# Mutating a nanobody against a CheX-like domain

Our target is a chemotaxis phosphatase CheX-like domain-containing protein from Opitutae.

Target sequence: MDNADNPDSGLFAASVGFAGELNGVCYLFISDQFAYYISNRIIDTPIDKPDIDSVRDVCGELANMFAGTFKNALADMGLPSTLTIPTVIQGKRMAISTASTSLQTRYAFEVDSHSIYADLLLAEN

Starting nanobody, numbered sequentially along the chain: QVQLVESGGALVQPGGSLRLSCAASGFTIRGSIMRWYRQAPGKEREWVAGMIVGTSITSYEDSVKGRFTISRDDARNTVYLQMNSLKPEDTAVYYCNVFHFPFYWGQGTQVTVSS

A model of the two together, with the target as the first chain:
Amino acid sequence: MDNADNPDSGLFAASVGFAGELNGVCYLFISDQFAYYISNRIIDTPIDKPDIDSVRDVCGELANMFAGTFKNALADMGLPSTLTIPTVIQGKRMAISTASTSLQTRYAFEVDSHSIYADLLLAEN
Amino acid sequence: QVQLVESGGALVQPGGSLRLSCAASGFTIRGSIMRWYRQAPGKEREWVAGMIVGTSITSYEDSVKGRFTISRDDARNTVYLQMNSLKPEDTAVYYCNVFHFPFYWGQGTQVTVSS
Repeated sequence: MDNADNPDSGLFAASVGFAGELNGVCYLFISDQFAYYISNRIIDTPIDKPDIDSVRDVCGELANMFAGTFKNALADMGLPSTLTIPTVIQGKRMAISTASTSLQTRYAFEVDSHSIYADLLLAEN
Repeated sequence: QVQLVESGGALVQPGGSLRLSCAASGFTIRGSIMRWYRQAPGKEREWVAGMIVGTSITSYEDSVKGRFTISRDDARNTVYLQMNSLKPEDTAVYYCNVFHFPFYWGQGTQVTVSS
């Protein structure tokens, strides 16, 4: 995965695992541009260059929100799970590699004209 | 545009069978969580059955296990609910639901089980 807005610029990858009767990982790929944009929207007095640790925390929280919504959908079906703490990394090009491939699905959506990608990797036990 | 259209609801006698369809457009159902809910008059909407399309995962509410079967047809982008041994308490409007961030619902289809 690279930055769709500018392939030569960076992006954040935030991941949240879930475990239960269905195991999986949710990855949220967020361009640097969007990560700083949304972080500034959260801060009352935005600056062009928010602290990187704060940006990472925001990315992790976004991944938590996505994963939590998915977890709730599974729980409604009688498939409860627990979520891991988010892991956030930053880079220019990232690939997902998994040994188990029951299903891999990409969600693409827009927030304020920014493209966001969420990859859902599921493994049947 | 994500859209779900249910069909197949009808009036049927107790012990009868009925198959509901949920035709999806605007996305490919493979990789989705597709669910059936129902709402009887004066009651809250309740989950009935669900599947993670593209896996072997299906799940059913206890009162319909063994009587209802969820399935799909990938070529028609459609999910089905086969309902057998229908009882009067199965009378409800049946809704199809998908998690495709956010959730989407169909308009529902009426199933009535009466003598």

We infer each mutation's effect from modelling, so structures and outcomes alike are computed, not measured.

## 1. H100Y

We begin in the binder's CDR3, where His100 rests against Tyr107 on a target strand. With H100Y, the modelled interface is essentially unchanged, and the starting design remains the running best. Tyrosine keeps that contact, reaches the target's Ala108 and hydrogen bonds to its backbone, yet these additions bring no clear benefit.

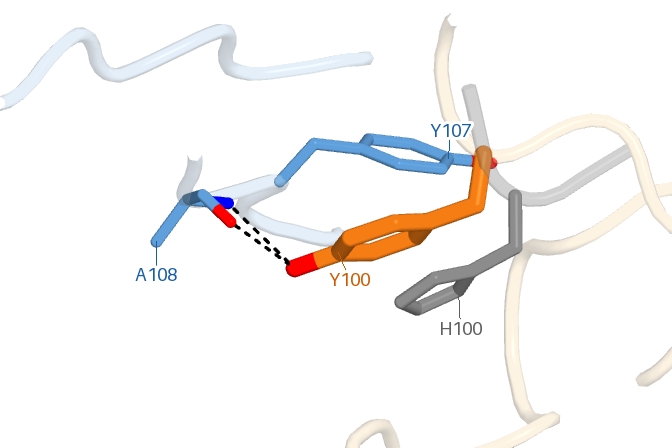
H100Y beside the target's Tyr107 and Ala108, with the old side chain in gray, the new one in orange and target residues in blue. Dashes in these pictures mark polar contacts in a single prediction; a bond that most other predictions lack is treated as absent in the text.

## 2. S32R

Now look at CDR1, where the binder's Ser32 has no steady contact with the target. The S32R mutant scores above the starting design and becomes the running best. Arginine hydrogen bonds to the target's Thr105 and the backbone of Arg106, and lies against Tyr107. Its length and hydrogen bond donors probably let it engage a strand that serine cannot reach.

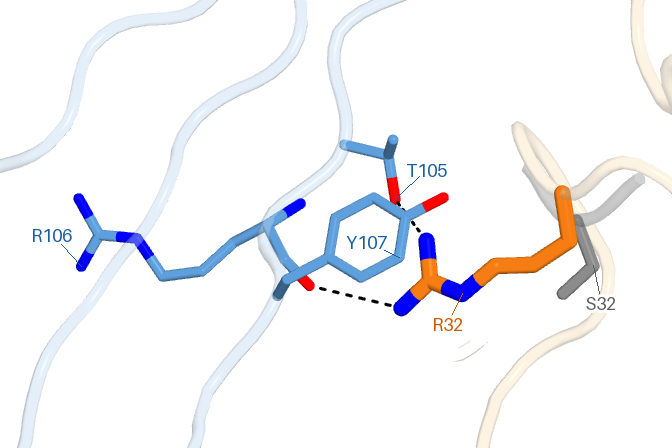
S32R with the target's Thr105, Arg106 and Tyr107.

## 3. F101I

Back in CDR3, the binder's Phe101 sits against the target's Phe66 and Phe109. The predicted effect of F101I is neutral, so we keep phenylalanine. Isoleucine touches the same rings, which suggests that this hydrophobic patch does not need an aromatic partner.

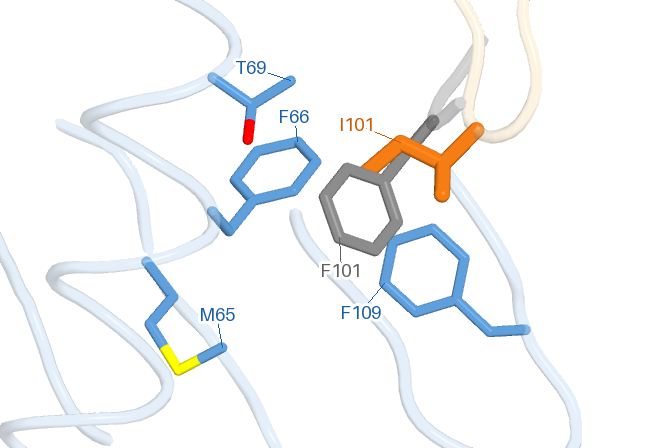
F101I among the target's Met65, Phe66, Thr69 and Phe109.

## 4. G31D

The binder's Gly31, in CDR1, only grazes the target's Leu103, Thr105, Tyr107 and Leu120. When we introduce G31D, the modelled interface deteriorates sharply, and we drop the mutation. The binder no longer settles into a reliable position, so we have no new contacts to inspect. Perhaps a side chain crowds the strand here, or the loop needs glycine's backbone freedom.

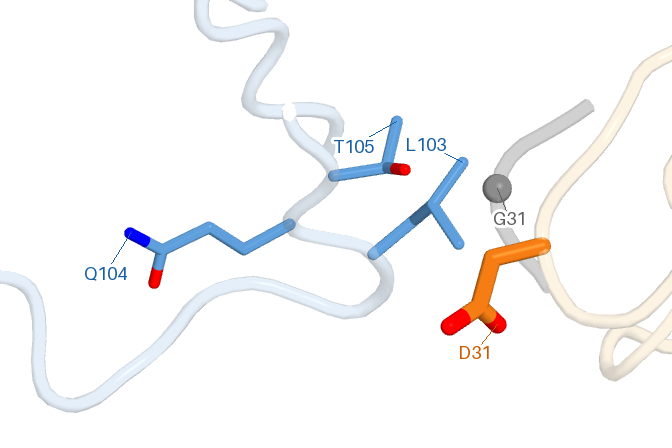
G31D near the target's Leu103, Gln104 and Thr105.

## 5. S56D

In CDR2, the binder's Ser56 hydrogen bonds to the target's Glu124 through both backbone and side chain. The S56D mutant scores level with the running best and is not adopted. Aspartate has no lasting target contact, as you might expect of an acid beside another acid. Apparently those hydrogen bonds contribute little.

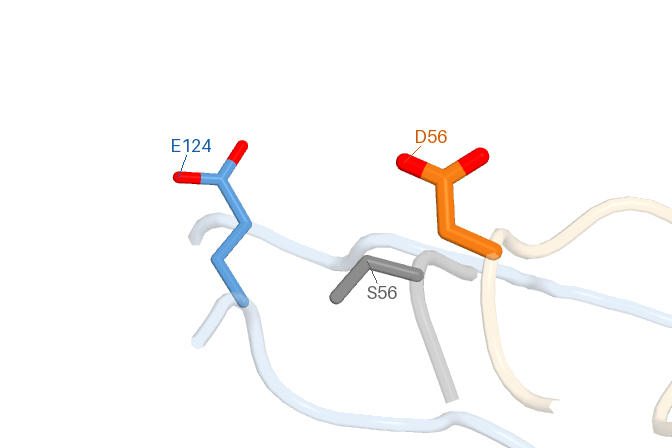
S56D with the target's Glu124.

## 6. V53A

Staying in CDR2, we try V53A, where the binder's valine just brushes the target's Leu103. The modelled interface holds steady, and valine stays. Alanine makes the same glancing contact, so this position probably carries little of the interface.

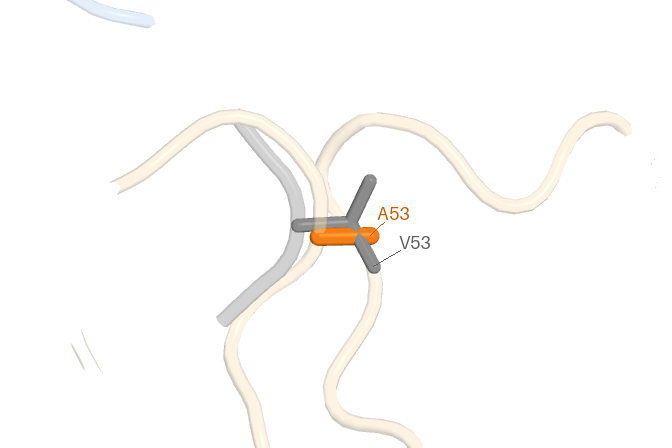
V53A, with no target residue close enough to be drawn.

## 7. R32I

What about R32I? The binder's Arg32 currently hydrogen bonds to the target's Thr105 and Arg106 and leans on Tyr107. The predicted effect is strongly negative, and we keep arginine. No dependable binding arrangement emerges. Isoleucine cannot form those side-chain hydrogen bonds, but the original serine managed without them, so branching next to the backbone may also disturb the loop.

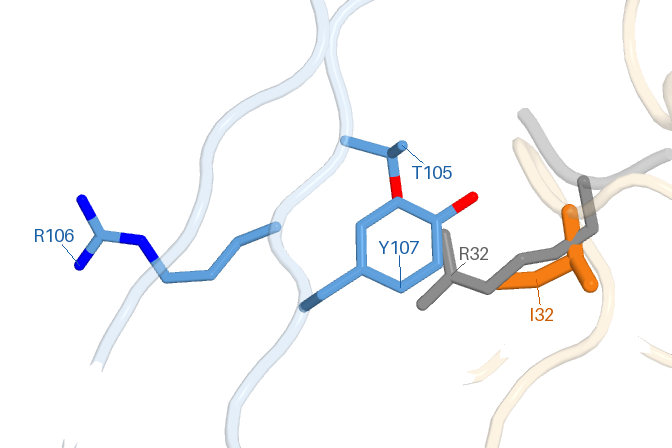
R32I alongside the target's Thr105, Arg106 and Tyr107.

## 8. F101P

We return to the binder's Phe101, which contacts the target's Phe66 and Phe109, and make F101P. This mutant scores about the same as the running best, which stands. Proline preserves both contacts and also meets the target's Tyr107. Even a compact nonpolar ring seems enough for this patch.

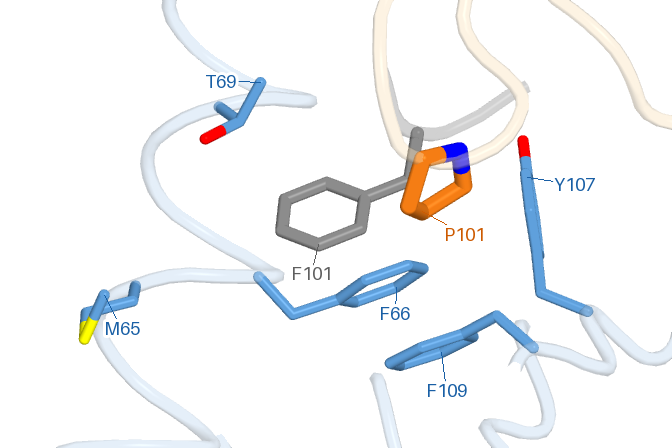
F101P with the target's Met65, Phe66, Thr69, Tyr107 and Phe109.

## 9. G31L and F103N

Here G31L and F103N arrive together. The binder's Gly31 skims the target strand around Thr105, while its Phe103, in CDR3, covers the target's helical Thr69 and Ala73. The modelled interface deteriorates, and neither mutation is kept.

Leucine now meets the target's Leu103 and Thr105, but asparagine loses hold of the helix, and the binder's Ile33 loses the target's Ala73 and Leu74. Either crowding in CDR1 or lost nonpolar packing could be responsible.

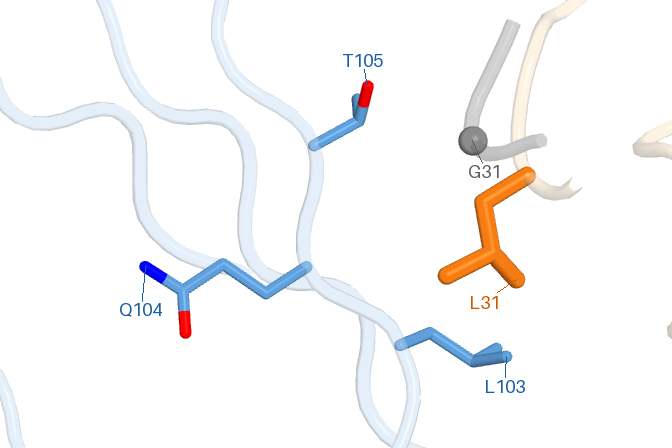
G31L beside the target's Leu103, Gln104 and Thr105.

## 10. I33L

The binder's Ile33, in CDR1, nestles against the target's helical Phe70, Ala73 and Leu74. With I33L the modelled interface improves, giving us a new running best. Leucine retains these contacts and extends to the target's Met77. It branches farther from the backbone, which probably fits this hydrophobic surface better. Nearby, the binder's Gly31 gains a backbone hydrogen bond to the target's Thr105, while Arg32 trades its hydrogen bond to that threonine for packing.

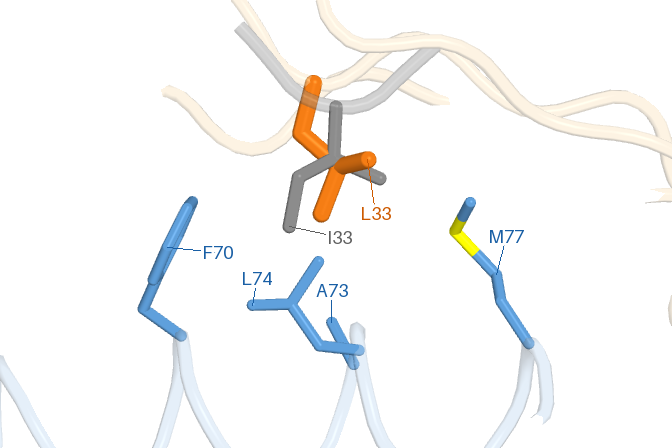
I33L among the target's Phe70, Ala73, Leu74 and Met77.

## 11. R30P and G31Y

Next we combine R30P and G31Y in CDR1. The binder's Arg30 lightly touches the target's Leu103 and Thr105, and Gly31 makes its backbone hydrogen bond to Thr105. The mutant scores far below the running best and is discarded.

Proline grazes Thr105, while tyrosine keeps the hydrogen bond and adds packing on Leu103, so the contacts do not explain the drop. Stiffening the loop and removing its glycine may strain it, though we cannot separate the two.

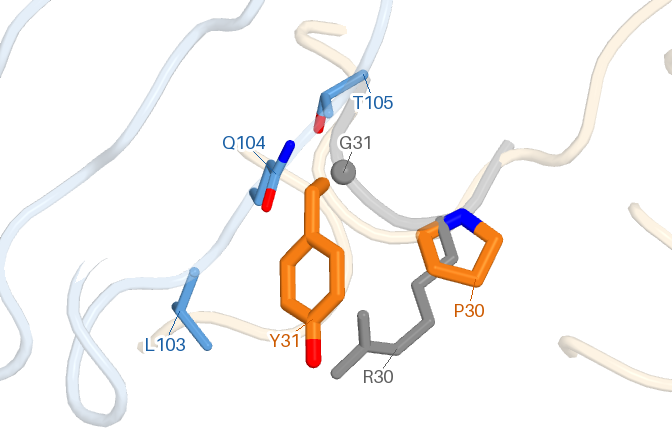
R30P and G31Y near the target's Leu103, Gln104 and Thr105.

## 12. S59A and F103W

This mutant pairs S59A with F103W. The binder's Ser59, in CDR2, touches the target's Met77 and hydrogen bonds to its backbone, and Phe103 lies over the target's Thr69 and Ala73. The predicted effect is negative, so both original residues stay.

Alanine still touches Met77 but has no hydroxyl for the hydrogen bond. The larger tryptophan keeps Ala73 and loses Thr69. Either loss might account for the result.

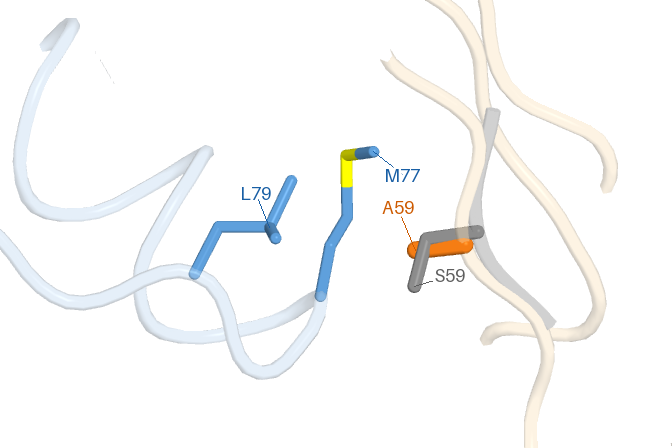
S59A with the target's Met77 and Leu79.

## 13. F101I

We revisit F101I with Leu33 in place, where the binder's Phe101 contacts the target's Phe66, Thr69 and Phe109. The modelled interface neither improves nor deteriorates appreciably, and phenylalanine remains. Isoleucine holds Phe66 and Thr69, while the binder's neighboring His100 picks up Phe109. The loop appears able to share out this packing.

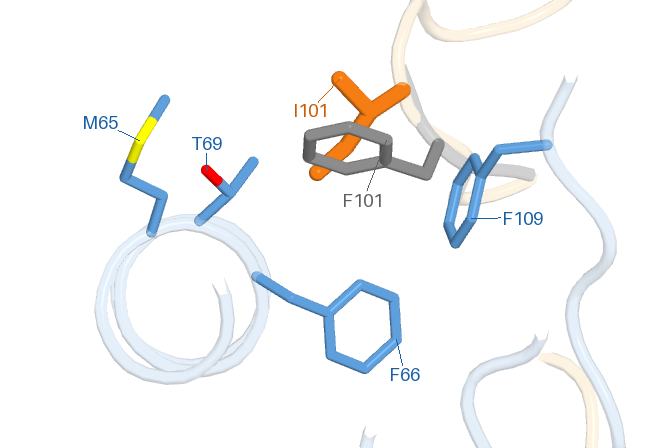
F101I next to the target's Met65, Phe66, Thr69 and Phe109.

## 14. F103Y

F103Y adds just a hydroxyl to the binder's Phe103, which rests on the target's Thr69 and Ala73. The mutant scores below the running best, and we set it aside.

Tyrosine keeps the packing and even hydrogen bonds to the backbone of both residues, although the binder's Leu33 loses the target's Leu74. A helical backbone already has hydrogen bond partners, so the hydroxyl may gain little while nudging the binder out of its best fit.

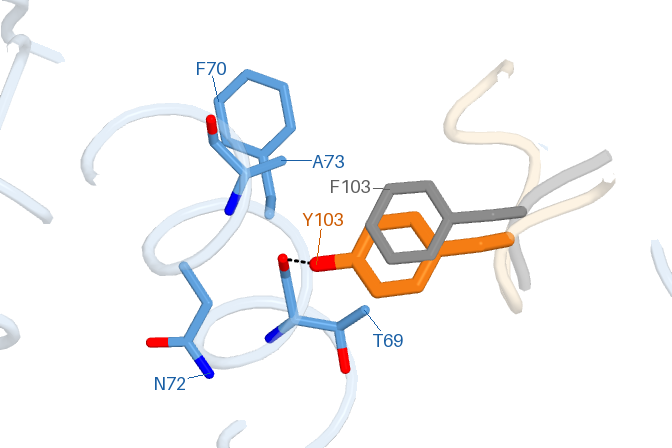
F103Y against the target's Thr69, Phe70, Asn72 and Ala73.

## 15. G31M

Now we try G31M, replacing the binder glycine whose backbone hydrogen bonds to the target's Thr105. The predicted effect is negative, and glycine stays. Methionine spreads across the target's Leu103, Gln104, Thr105 and Leu122, but the backbone bond disappears. Charged, aliphatic and aromatic replacements have all appeared in poorer mutants, suggesting that glycine's small size or flexibility matters more than extra packing.

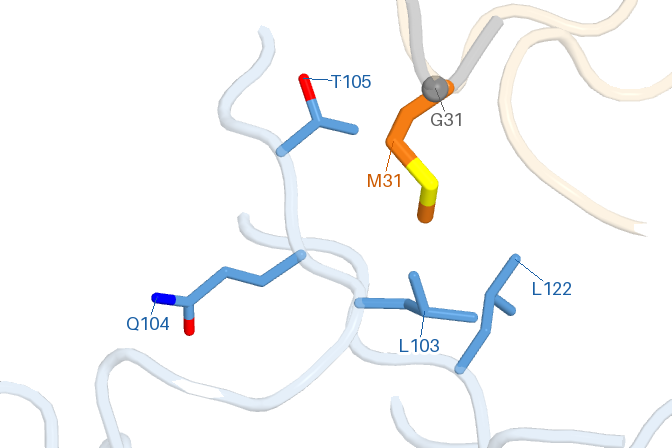
G31M with the target's Leu103, Gln104, Thr105 and Leu122.

## 16. T55S and H100Y

Consider T55S together with H100Y. The binder's Thr55, in CDR2, is in faint contact with the target's Leu103, as His100 now is with the target's Tyr107. The modelled interface improves, and both mutations enter the running best.

Serine still only brushes Leu103, whereas tyrosine packs against Tyr107. That aromatic contact is a plausible contributor, but H100Y alone was neutral in the starting design and T55S is untested alone, so neither can take the credit.

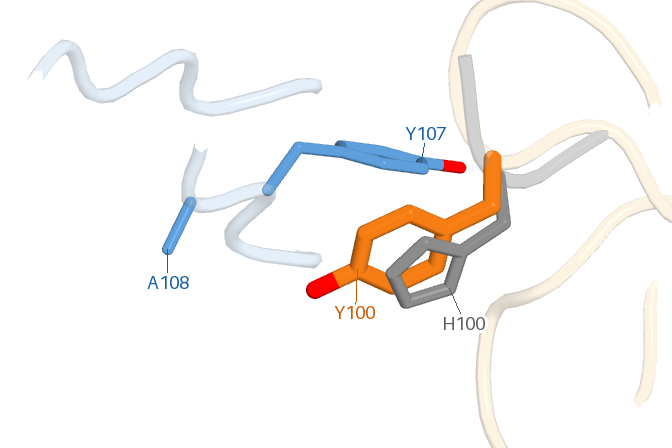
H100Y with the target's Tyr107 and Ala108.

## 17. S59R and F101I

Here we combine S59R and F101I. The binder's Ser59 touches the target's Met77 and hydrogen bonds to its backbone, while Phe101 spans the target's Met65, Phe66 and Thr69. This mutant scores below the running best and is not carried forward.

Arginine forms a salt bridge with the target's Glu21 and contacts Met77 and Leu79, but gives up the hydrogen bond. Isoleucine retains only Phe66. Since F101I was neutral earlier, we might suspect S59R, but the background has changed and the cause remains uncertain.

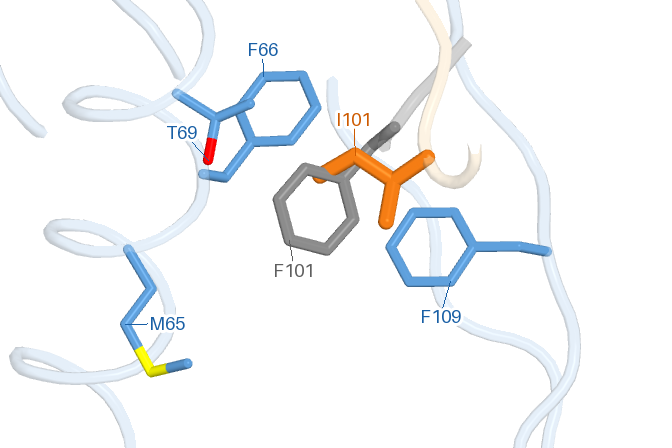
F101I facing the target's Met65, Phe66, Thr69 and Phe109.

## 18. R32Q and S56Q

We turn to R32Q with S56Q. The binder's Arg32 lies along the target's Thr105 and Tyr107 and hydrogen bonds to the backbone of Arg106, while Ser56 now has no steady partner. The predicted effect is strongly negative, so we keep neither.

The binder's Gln32 touches and hydrogen bonds to Tyr107 but loses Thr105 and Arg106, and Gln56 merely grazes the target's Glu124. Losing arginine's reach is the likelier cause, given the earlier results at both positions, although this mutant does not isolate it.

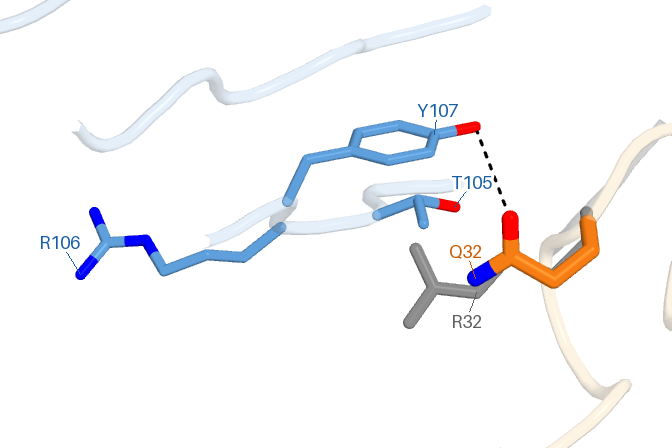
R32Q beside the target's Thr105, Arg106 and Tyr107.

## What this target wants

Our best design overall is mutant 16, carrying S32R, I33L, T55S and H100Y. It scores far above the start, and its interface is predicted with confidence.

Final sequence: QVQLVESGGALVQPGGSLRLSCAASGFTIRGRLMRWYRQAPGKEREWVAGMIVGSSITSYEDSVKGRFTISRDDARNTVYLQMNSLKPEDTAVYYCNVFYFPFYWGQGTQVTVSS

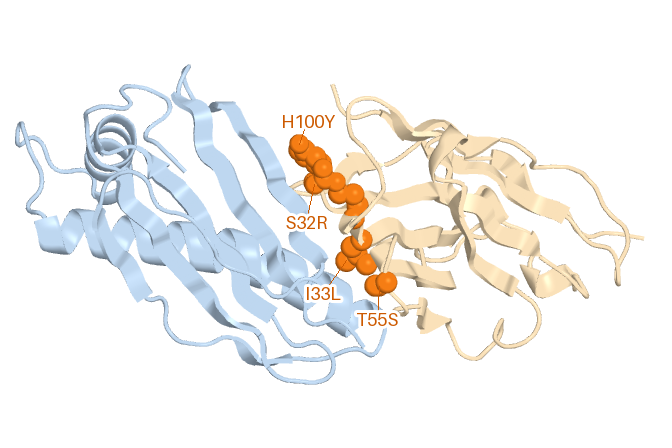
The final complex, with the target in pale blue, the binder in pale orange and the side chains that differ from the start as orange spheres.

On the target's helical surface, the predictions favor well-fitted nonpolar side chains. The binder's Leu33 meets the target's Phe70, Leu74 and Met77, and its Phe103 covers Thr69 and Ala73. Binder position 101, near the target's Phe66, is more forgiving, accepting phenylalanine, isoleucine or proline. The binder's Arg35, Trp47 and Phe99 also pack on this surface, though we never vary them. Its Ser59 supplies a small hydrogen bond donor for the target's Met77 backbone, and both mutants lacking it score lower, each with a second mutation present.

Along the target's strand from Thr105 to Tyr107, the predictions favor glycine at binder position 31 and the long, hydrogen-bonding arginine at 32. Tyrosine at 100 offers an aromatic partner for Tyr107, with a benefit seen only alongside Ser55. Binder positions 53 and 56 appear to matter little.

The predictions argue against adding a side chain at binder position 31, shortening Arg32, or making Phe103 larger or more polar. They also caution against collecting contacts for their own sake, since several mutants gain packing or hydrogen bonds and still score below the running best.